The target was a DUF2829 domain-containing protein from Alphaproteobacteria.

Target sequence: MGMGRKGEDGDTASEDQTVVGPATFGLDFGDALRALKRGERVCRAGWNGKSMWLAKTPGSIVPATAASRTGALLAYVEAESVEEVRILPHIDMRAADGSLVIGWLASQTDMLAEDWMIVPADAA

Starting nanobody, numbered sequentially along the chain: QLQLVESGGGLVQAGGSLRLSCTASGSTSVMGWFRQGPGKEREFVAYINVRSGTTYYADSVKGRFTISRDNAKNTLYLQMNSLKSEDTAVYYCAARSLSDRYYVVWGKGTRVTVSS

Predicted structure:
């Protein structure tokens, strides 16, 4: 009997009902981390207007041949003489200028903040 | 279940002011305002951490809107000054319950229309 909320909240019309949903703002860092693990993007309210957000990138195993011209992947492949590389999960940041920072570093201020928000899935 | 009752919306000329109110029926950890303009997604306006009193504002309203809270009345206010046509929206009060941190409650909204 999948009742939905309208029947369980009693007798009011939909225009009079409060809407209950998952907590999406005023989060602490623990809640923000749980959201990231669910695949959601998060930001701080203090970053407002900058279009900055974080997302988790899952781990992967990449072939050594994916190490193209330069960088840490190539250096690792050459130093370790391996045919594939295990890349661990990490958190990345869309920076204010639109660039993507691979490997965001949480400051203690970020970890202790209580102004984390979930970024809505949306258009531009 | 936590209930939120909003009031204060209406029609106002550009450059004018309005004050929105939202009364919560129980203890909250965070209270705030979001808005949804015609054809737009719901967007953050301002919120306050109840314990610390710290406030946060969207850049589009900073300097024009002031969020505040009367702890004794469990009532959230949004003072909106220097209103622009872009501020036309349904304004929703939202609160995170102190007793259940896994959900947020939204009010039904109060309409603000800014005429030129």
């Amino acid at each position: 009997m999948g009742m939905g909320r309208k029947g369980e909240d009693g007798d009011t019309a939909s225009e009079d009902q409060t809407v209950v949903g998952p907590a999406t703002f005023g989060l602490d860092f623990g809640d923000a981390l749980r959201a990231l693990k669910r695949g959601e993007r998060v930001c701080r309210a203090g970053w407002n207007g900058k279009s900055m957000w974080l997302a988790k990138t899952p781990g992967s195993i990449v072939p050594a041949t994916a190490a193209s011209r330069t960088g840490a992947l190539l250096a690792y492949v050459e130093a370790e003489s391996v045919e594939e590389v295990r890349i661990l999960p990490h958190i990345d940041m869309r920076a204010a200028d639109g660039s993507l920072v691979i490997g965001w570093l949480a400051s203690q201020t970020d970890m202790l903040a209580e102004d984390w928000m979930i970024v809505p899935a949306d258009a531009a | 279940q936590l209930q939120l009752v909003e009031s204060g919306g209406g029609l106002v000329q550009a450059g004018g002011s309005l004050r929105l109110s939202c009364t919560a029926s129980g203890s909250t950890s965070v209270m705030g305002w979001f808005r949804q303009g015609p054809g737009k997604e719901r967007e953050f306006v301002a919120y306050i951490n109840v314990r610390s009193g710290t406030t946060y504002y969207a850049d589009s309203v900073k300097g024009r809107f002031t969020i505040s809270r009367d702890n004794a009345k469990n009532t959230l206010y949004l003072q909106m000054n220097s209103l622009k046509s872009e501020d036309t929206a349904v304004y929703y009060c939202a609160a995170r319950s102190l007793s259940d941190r896994y959900y947020v409650v939204w009010g039904k909204g109060t309409r603000v229309t800014v005429s030129s």

All structures and effects on binding described here were predicted by computer, and none was measured.

The R96->D change was predicted to hurt binding. In the starting nanobody, R96 sat near the beginning of CDR3, where it hydrogen-bonded to the backbone of target G26 and formed a salt bridge with target D31. With aspartate there, the binder could not be placed reliably on the target. A much shorter side chain, carrying the same charge as D31, was probably unable to keep either interaction. The starting sequence remained the working design.

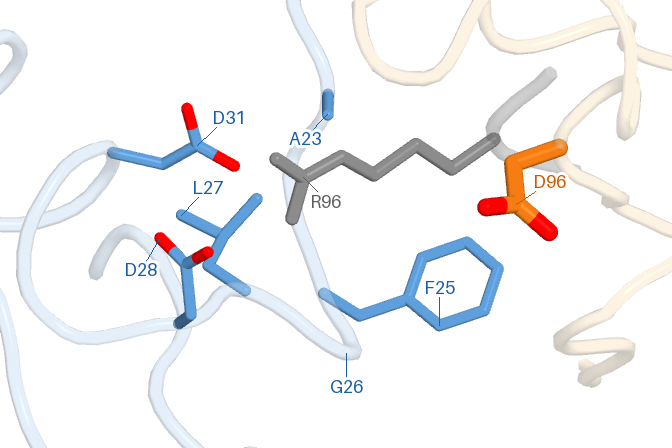
R96->D is shown near target G26, D28 and D31, with the old side chain gray, the new one orange and target residues blue. Dashes in these pictures mark polar contacts in a single prediction; the discussion ignores those that don't recur across predictions.

All told, the Y103->R variant was predicted to bind the target about as well as the working design. Tyrosine at this CDR3 position rested against target V20, and arginine did too, presumably through the nonpolar stretch of its side chain. Elsewhere, binder E41 came close to the similarly charged target D122. The edit was not kept.

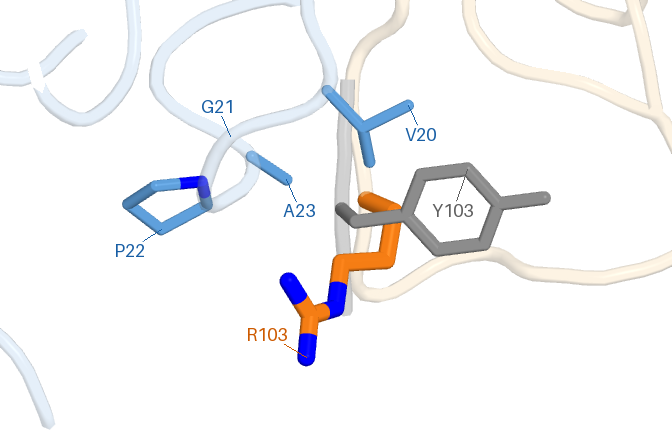
Y103->R is shown beside target V20, G21, P22 and A23.

What was modeled next was Y103->T, and it appeared to enhance binding. Threonine lay against target V20 just as tyrosine had, so the contacts alone did not explain the gain. The flanking binder residues, Y102 and V104, paired their backbones with target A23 and G21, and a beta-branched residue such as threonine may have favored that extended, strand-like shape. T103 became part of the working design.

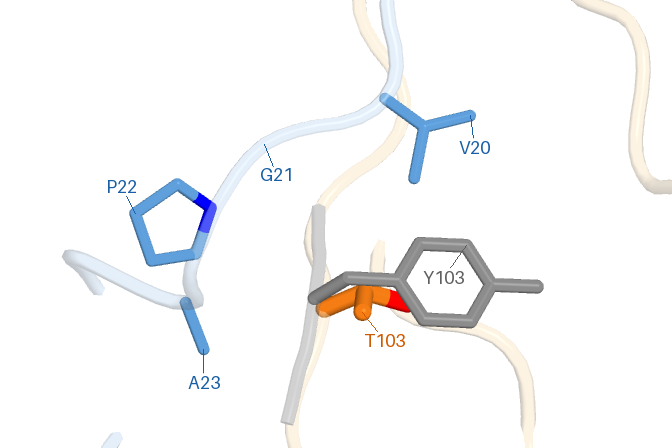
Y103->T is shown along the target stretch from V20 to A23.

When Y56->M was modeled, the complex with the target was destabilized. Binder Y56, at the far edge of CDR2, had packed against target A45, G46 and D115, whereas the methionine design had no dependable binding position. Methionine is hydrophobic but flexible, and it may have been a poor substitute for the broad, rigid face of a ring. Y56 stayed.

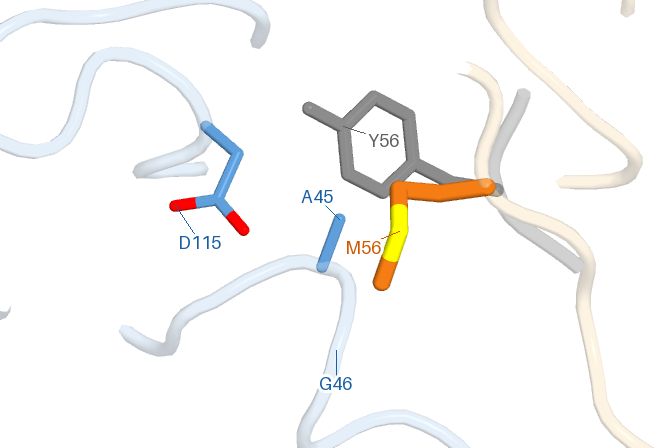
Y56->M is shown with target A45, G46 and D115.

Once R96->I was made, the binder was expected to grip the target more loosely than the working design did. In this background, R96 hydrogen-bonded to the backbone of target G26 but no longer showed the salt bridge with target D31. Isoleucine, whose side chain cannot form hydrogen bonds, left the arrangement of the complex uncertain. This suggested that arginine mattered for more than that charge pair, and it was retained.

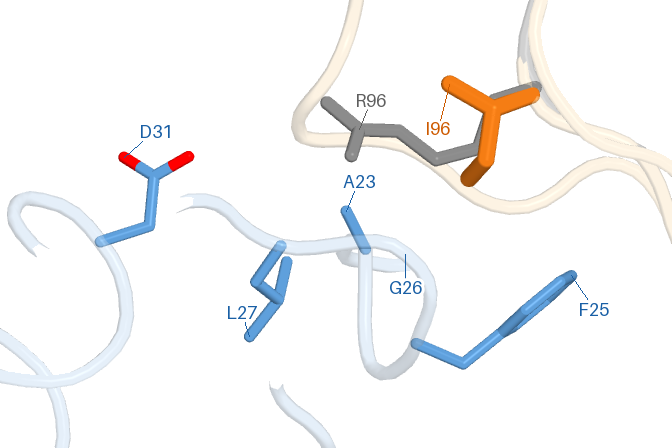
R96->I is shown near target F25, G26 and D31, with the variant laid onto the earlier design's pose.

As a variant of the working design, V104->D was predicted to be a far stronger binder. Valine at this CDR3 position had made a backbone-to-backbone hydrogen bond with target G21 and packed against target A23 and F25. Aspartate preserved all of this and added a hydrogen bond to the backbone of target T24, while binder R96 gained one to the backbone of target F25. The likely reading was that this target loop offered polar backbone groups that a small hydrogen-bond acceptor could use and valine could not. D104 joined T103 in the working design.

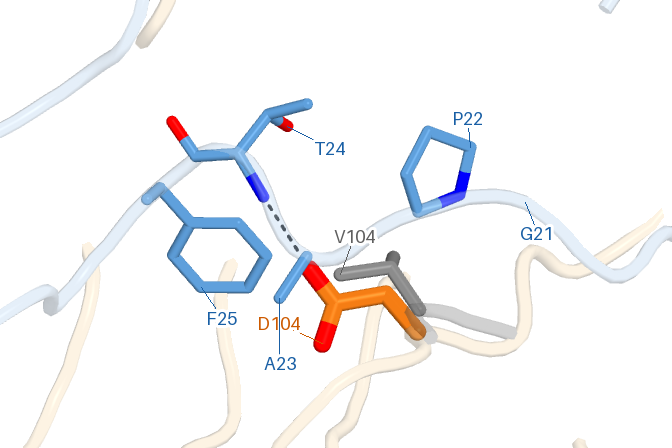
V104->D is shown against target G21 through F25, with the old binder laid onto the new pose.

The Y56->L change weakened predicted binding. Leucine still touched target A45 and D115, as tyrosine had, but the binder shifted on the target. Binder Y47 picked up a hydrogen bond to the backbone of target E114 and lost its packing against target G26. As with methionine, an aliphatic side chain seemed unable to seat this part of the binder as the ring did. The edit was dropped.

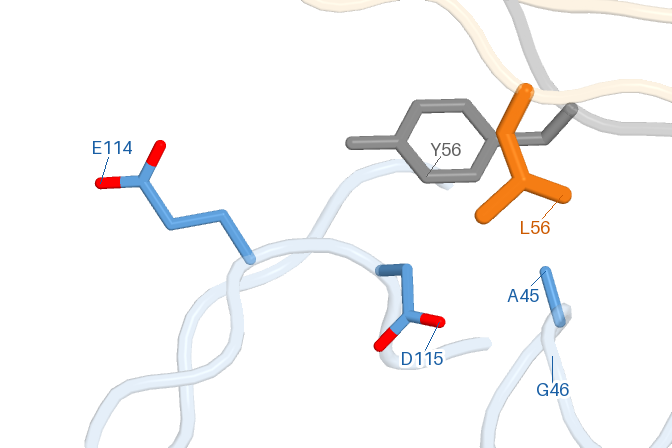
Y56->L is shown among target A45, G46, E114 and D115.

All told, the Y47->R variant was computed to bind much more weakly. Binder Y47, in the framework just before CDR2, had spanned target F25, G26, A45 and D115, linking parts of the target that lie far apart in sequence. Arginine held on to F25 alone, and binder R96 also lost its packing against target A23. Although target E114 and D115 were nearby, no salt bridge appeared, which suggested that this spot needed a ring to cover it more than it needed a complementary charge. The working design was unchanged.

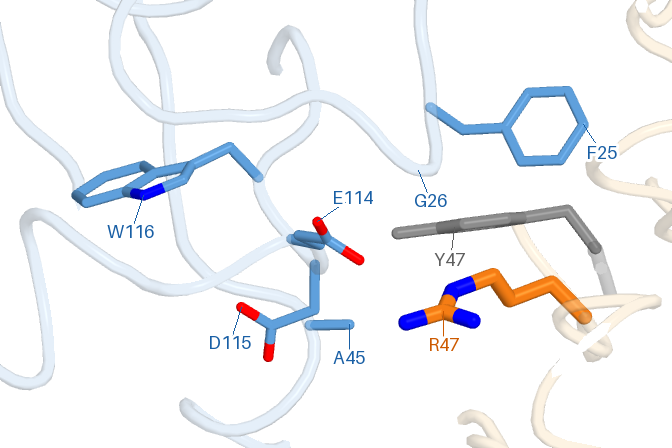
Y47->R is shown with target F25, G26, A45, E114 and D115.

What was modeled in this case was G32->L, and it appeared to impair binding. Binder G32, on the strand following CDR1, had only grazed target F25. Leucine packed against that ring, but binder Y47 lost its contacts with target F25 and G26, and binder F34 came away from target M117. New contacts from binder Y56 to target G46, and from binder D59 to target N48 and K50, did not make up the difference. The added bulk probably took up room that F25 needed, and glycine was kept.

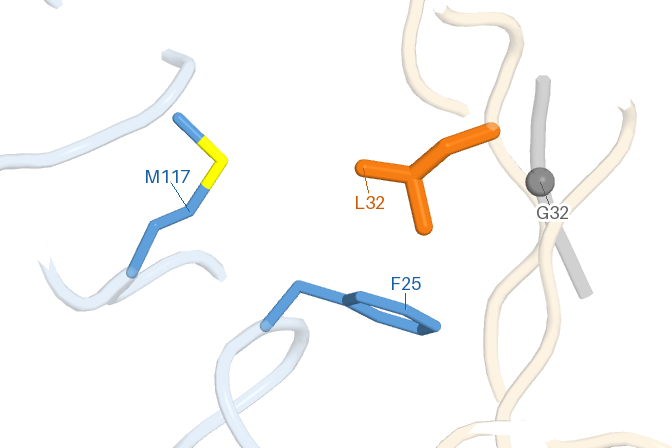
G32->L is shown with target F25 and M117.

When R96->N was modeled, the complex was strongly destabilized. Arginine had packed against target A23 and hydrogen-bonded to the backbone at target F25 and G26, while asparagine only brushed these residues. Contacts appeared elsewhere, from binder L4, V30 and D104 to target T18, G26 and P22 respectively, without rescuing the design. Asparagine can donate hydrogen bonds, so the failure pointed to its shorter reach and perhaps its lack of charge. R96 remained.

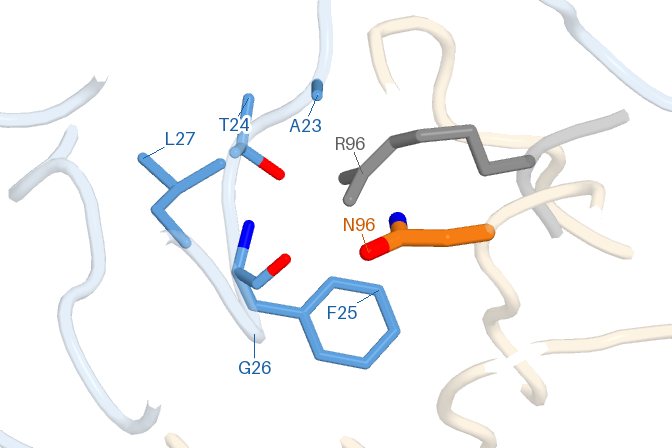
R96->N is shown beside the target loop from A23 to L27.

Once D104->N was made, the binder was predicted to hold the target more loosely than the working design did. Asparagine reproduced the contacts of aspartate with target G21, A23, T24 and F25, and even added a hydrogen bond to T24. The losses lay elsewhere in CDR3, where binder R96 no longer packed against target A23 and binder R101 lost a salt bridge with target D28. Because the two side chains are nearly the same shape, the negative charge may have helped to organize these arginines or to strengthen the bond to the target backbone. Aspartate was retained.

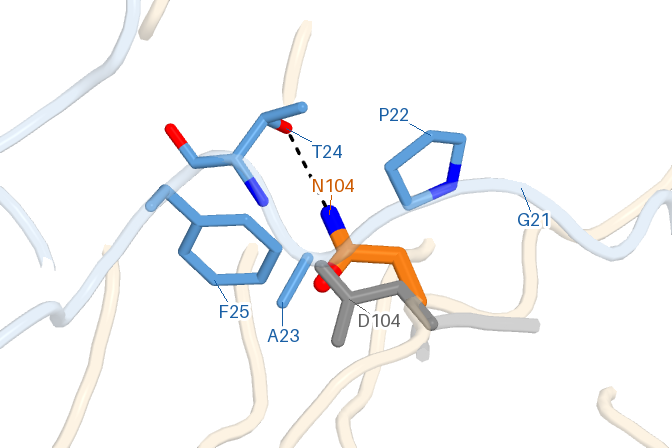
D104->N is shown with target G21, A23, T24 and F25.

As a variant of the working design, V105->A was about equally effective in the prediction. Valine, at the end of CDR3, had packed against target T18, whereas alanine made only glancing contact with target T18, V19 and V20. Binder R96 lost its packing against target A23, but the backbone of binder L4 gained a hydrogen bond to T18, and binder R51 formed a salt bridge with target E114. Either these changes offset one another or the valine contact contributed little. The edit was not carried forward.

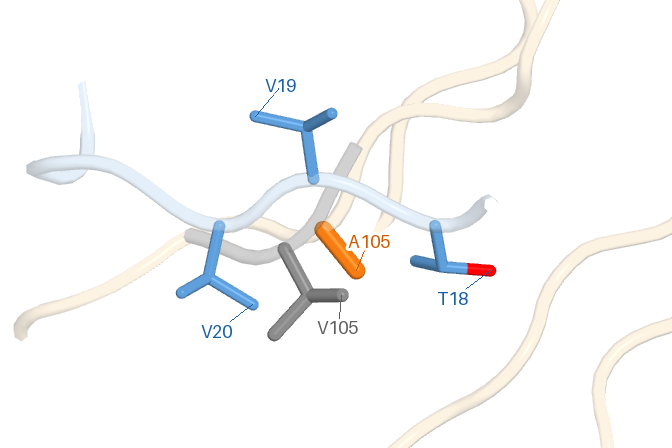
V105->A is shown next to target T18, V19 and V20.

The A94->L change was computed to hurt binding. Binder A94, at the base of CDR3, lay against target F25. Leucine did so too, but binder F34 lost its contact with target M117, as had happened with leucine at binder position 32. A larger side chain under F25 plausibly held the target away from the neighboring framework. Alanine stayed in the working design.

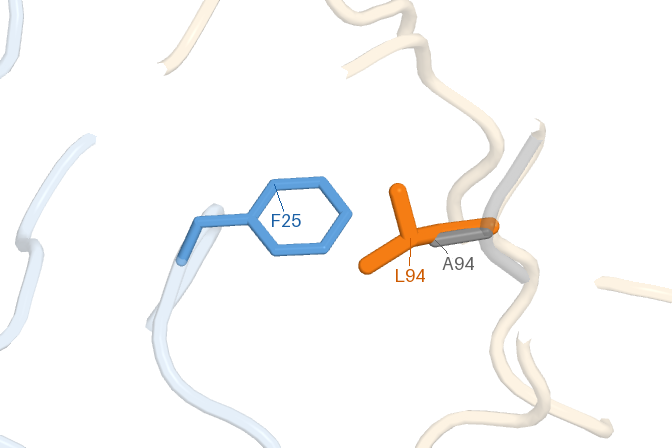
A94->L is shown against target F25, with the old binder laid onto the new pose.

All told, the D104->L variant was predicted to bind far more weakly. Aspartate had fitted against target A23 and F25 and hydrogen-bonded to the backbone at target G21 and T24. With leucine, no trustworthy model of the complex emerged, so its contacts could not be read. Leucine lacks a polar group and is larger than the valine first found here, which fitted the idea of a tight site that preferred a small acceptor. D104 was kept.

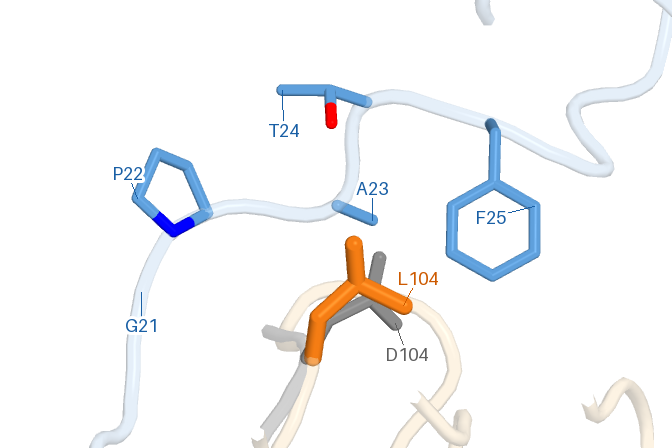
D104->L is shown along target G21 through F25.

What was modeled here was R96->V, and it appeared to impair binding severely. Arginine had reached across target A23 to the backbone of target F25 and G26, while the valine design could not be positioned with any certainty. Acidic, neutral polar and hydrophobic replacements had now all fared worse, and all were shorter than arginine. The simplest inference was that this position needed a long hydrogen-bond donor, and R96 again stayed.

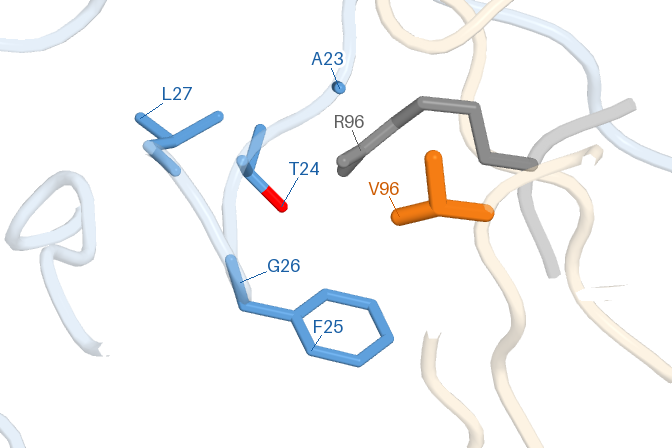
R96->V is shown near target A23, F25 and G26.

When Y47->F was modeled, the complex with the target was stabilized. Phenylalanine kept the packing of tyrosine against target F25, G26, A45 and D115, and it also reached target M117, which tyrosine had not done in this background. Removing the hydroxyl may have let the ring settle more closely into a largely nonpolar patch. Together with the arginine result, this suggested that the ring was the useful part of the side chain. F47 was carried into the working design alongside T103 and D104.

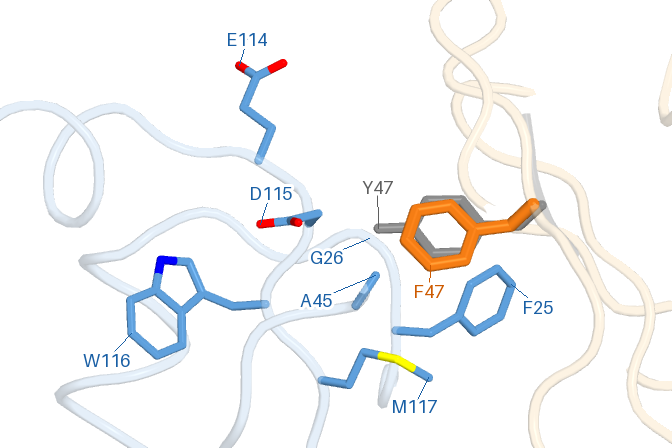
Y47->F is shown among target F25, G26, A45, D115 and M117.

Once G32->N was made, the binder was expected to grip the target much more loosely than the working design did. Asparagine pressed against target F25, which glycine had scarcely reached, and binder F47 lost its contacts with target A45 and M117. Both a polar and a nonpolar side chain at position 32 had thus disturbed the ring at binder position 47, making size the likely common cause. The edit was discarded.

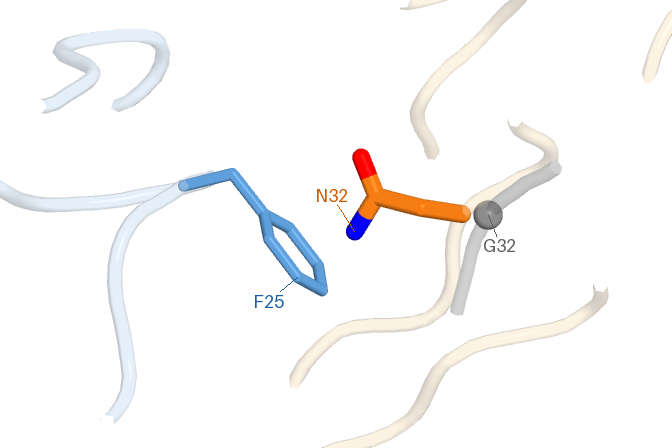
G32->N is shown beside target F25.

As a variant of the working design that now carried F47, Y56->L was predicted to be a much weaker binder. Leucine again kept the contacts of tyrosine with target A45 and D115, and the only addition was between binder R42 and target M1. These contacts did not account for so large a drop. The direction nevertheless matched the earlier leucine design, so the preference for Y56 held with either ring at binder position 47, and tyrosine remained.

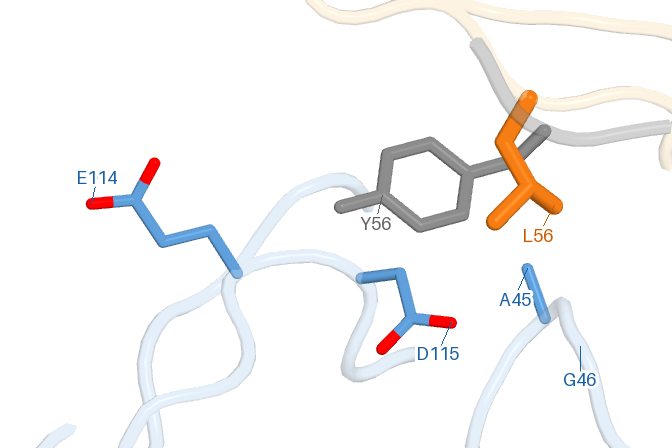
Y56->L is shown with target A45, G46, E114 and D115.

The M31->E change was roughly neutral for predicted binding. Binder M31, at the end of CDR1, had only marginal contact with target F25, and the same was true of glutamate. Farther away, binder K108 gained a contact with target Q17. Such a small response to a new charge suggested that this side chain played little part in the interface. The edit was not adopted.

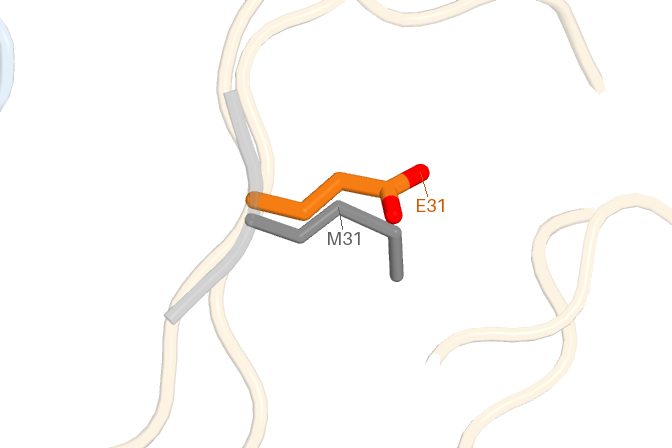
M31->E is shown with no target residue close enough to be drawn.

The best design overall combined Y47->F, Y103->T and V104->D. It was predicted to bind far better than the starting nanobody, and its interface was modeled with confidence.

Final sequence: QLQLVESGGGLVQAGGSLRLSCTASGSTSVMGWFRQGPGKEREFVAFINVRSGTTYYADSVKGRFTISRDNAKNTLYLQMNSLKSEDTAVYYCAARSLSDRYTDVWGKGTRVTVSS

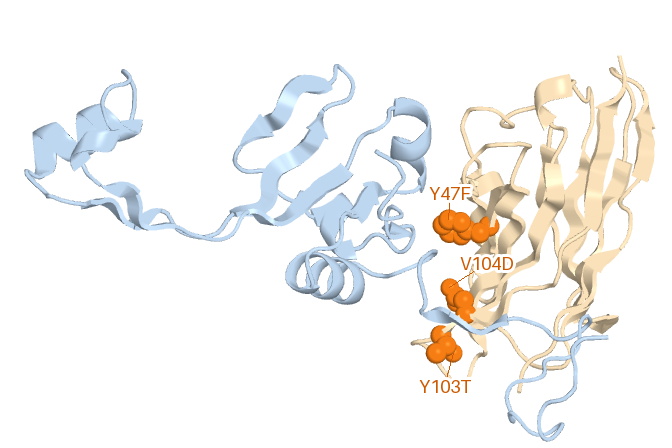
The whole final complex is shown with the target pale blue, the binder pale orange and the side chains that differ from the start as orange spheres.

The predictions favored a binder whose CDR3 ran along the target from T18 to G26, with binder Y102, D104 and W106 pairing backbone to backbone with target A23, G21 and V19. Within CDR3, they favored a long, hydrogen-bond-donating arginine at 96 for the backbone of target F25 and G26, and a small, negatively charged aspartate at 104 for the backbone of target T24. Threonine did better than tyrosine or arginine at 103, against target V20. Binder R101 formed salt bridges with target D28 and D31, although no edit tested it directly.

On the framework face, the predictions favored aromatic rings, with phenylalanine at binder 47 covering target F25, A45 and M117, and tyrosine at binder 56 lying against target A45 and D115. Binder F34 and F44, also untested, added packing against target M117. Target F25 appeared to need room, which glycine at binder 32 and alanine at binder 94 provided. Binder positions 31 and 105 each tolerated the one edit tried, without gain. The changes that lowered predicted binding, and so were best avoided, were shortening R96, removing the charge at 104, replacing the ring at 47 or 56 with a nonaromatic side chain, and adding bulk at 32 or 94.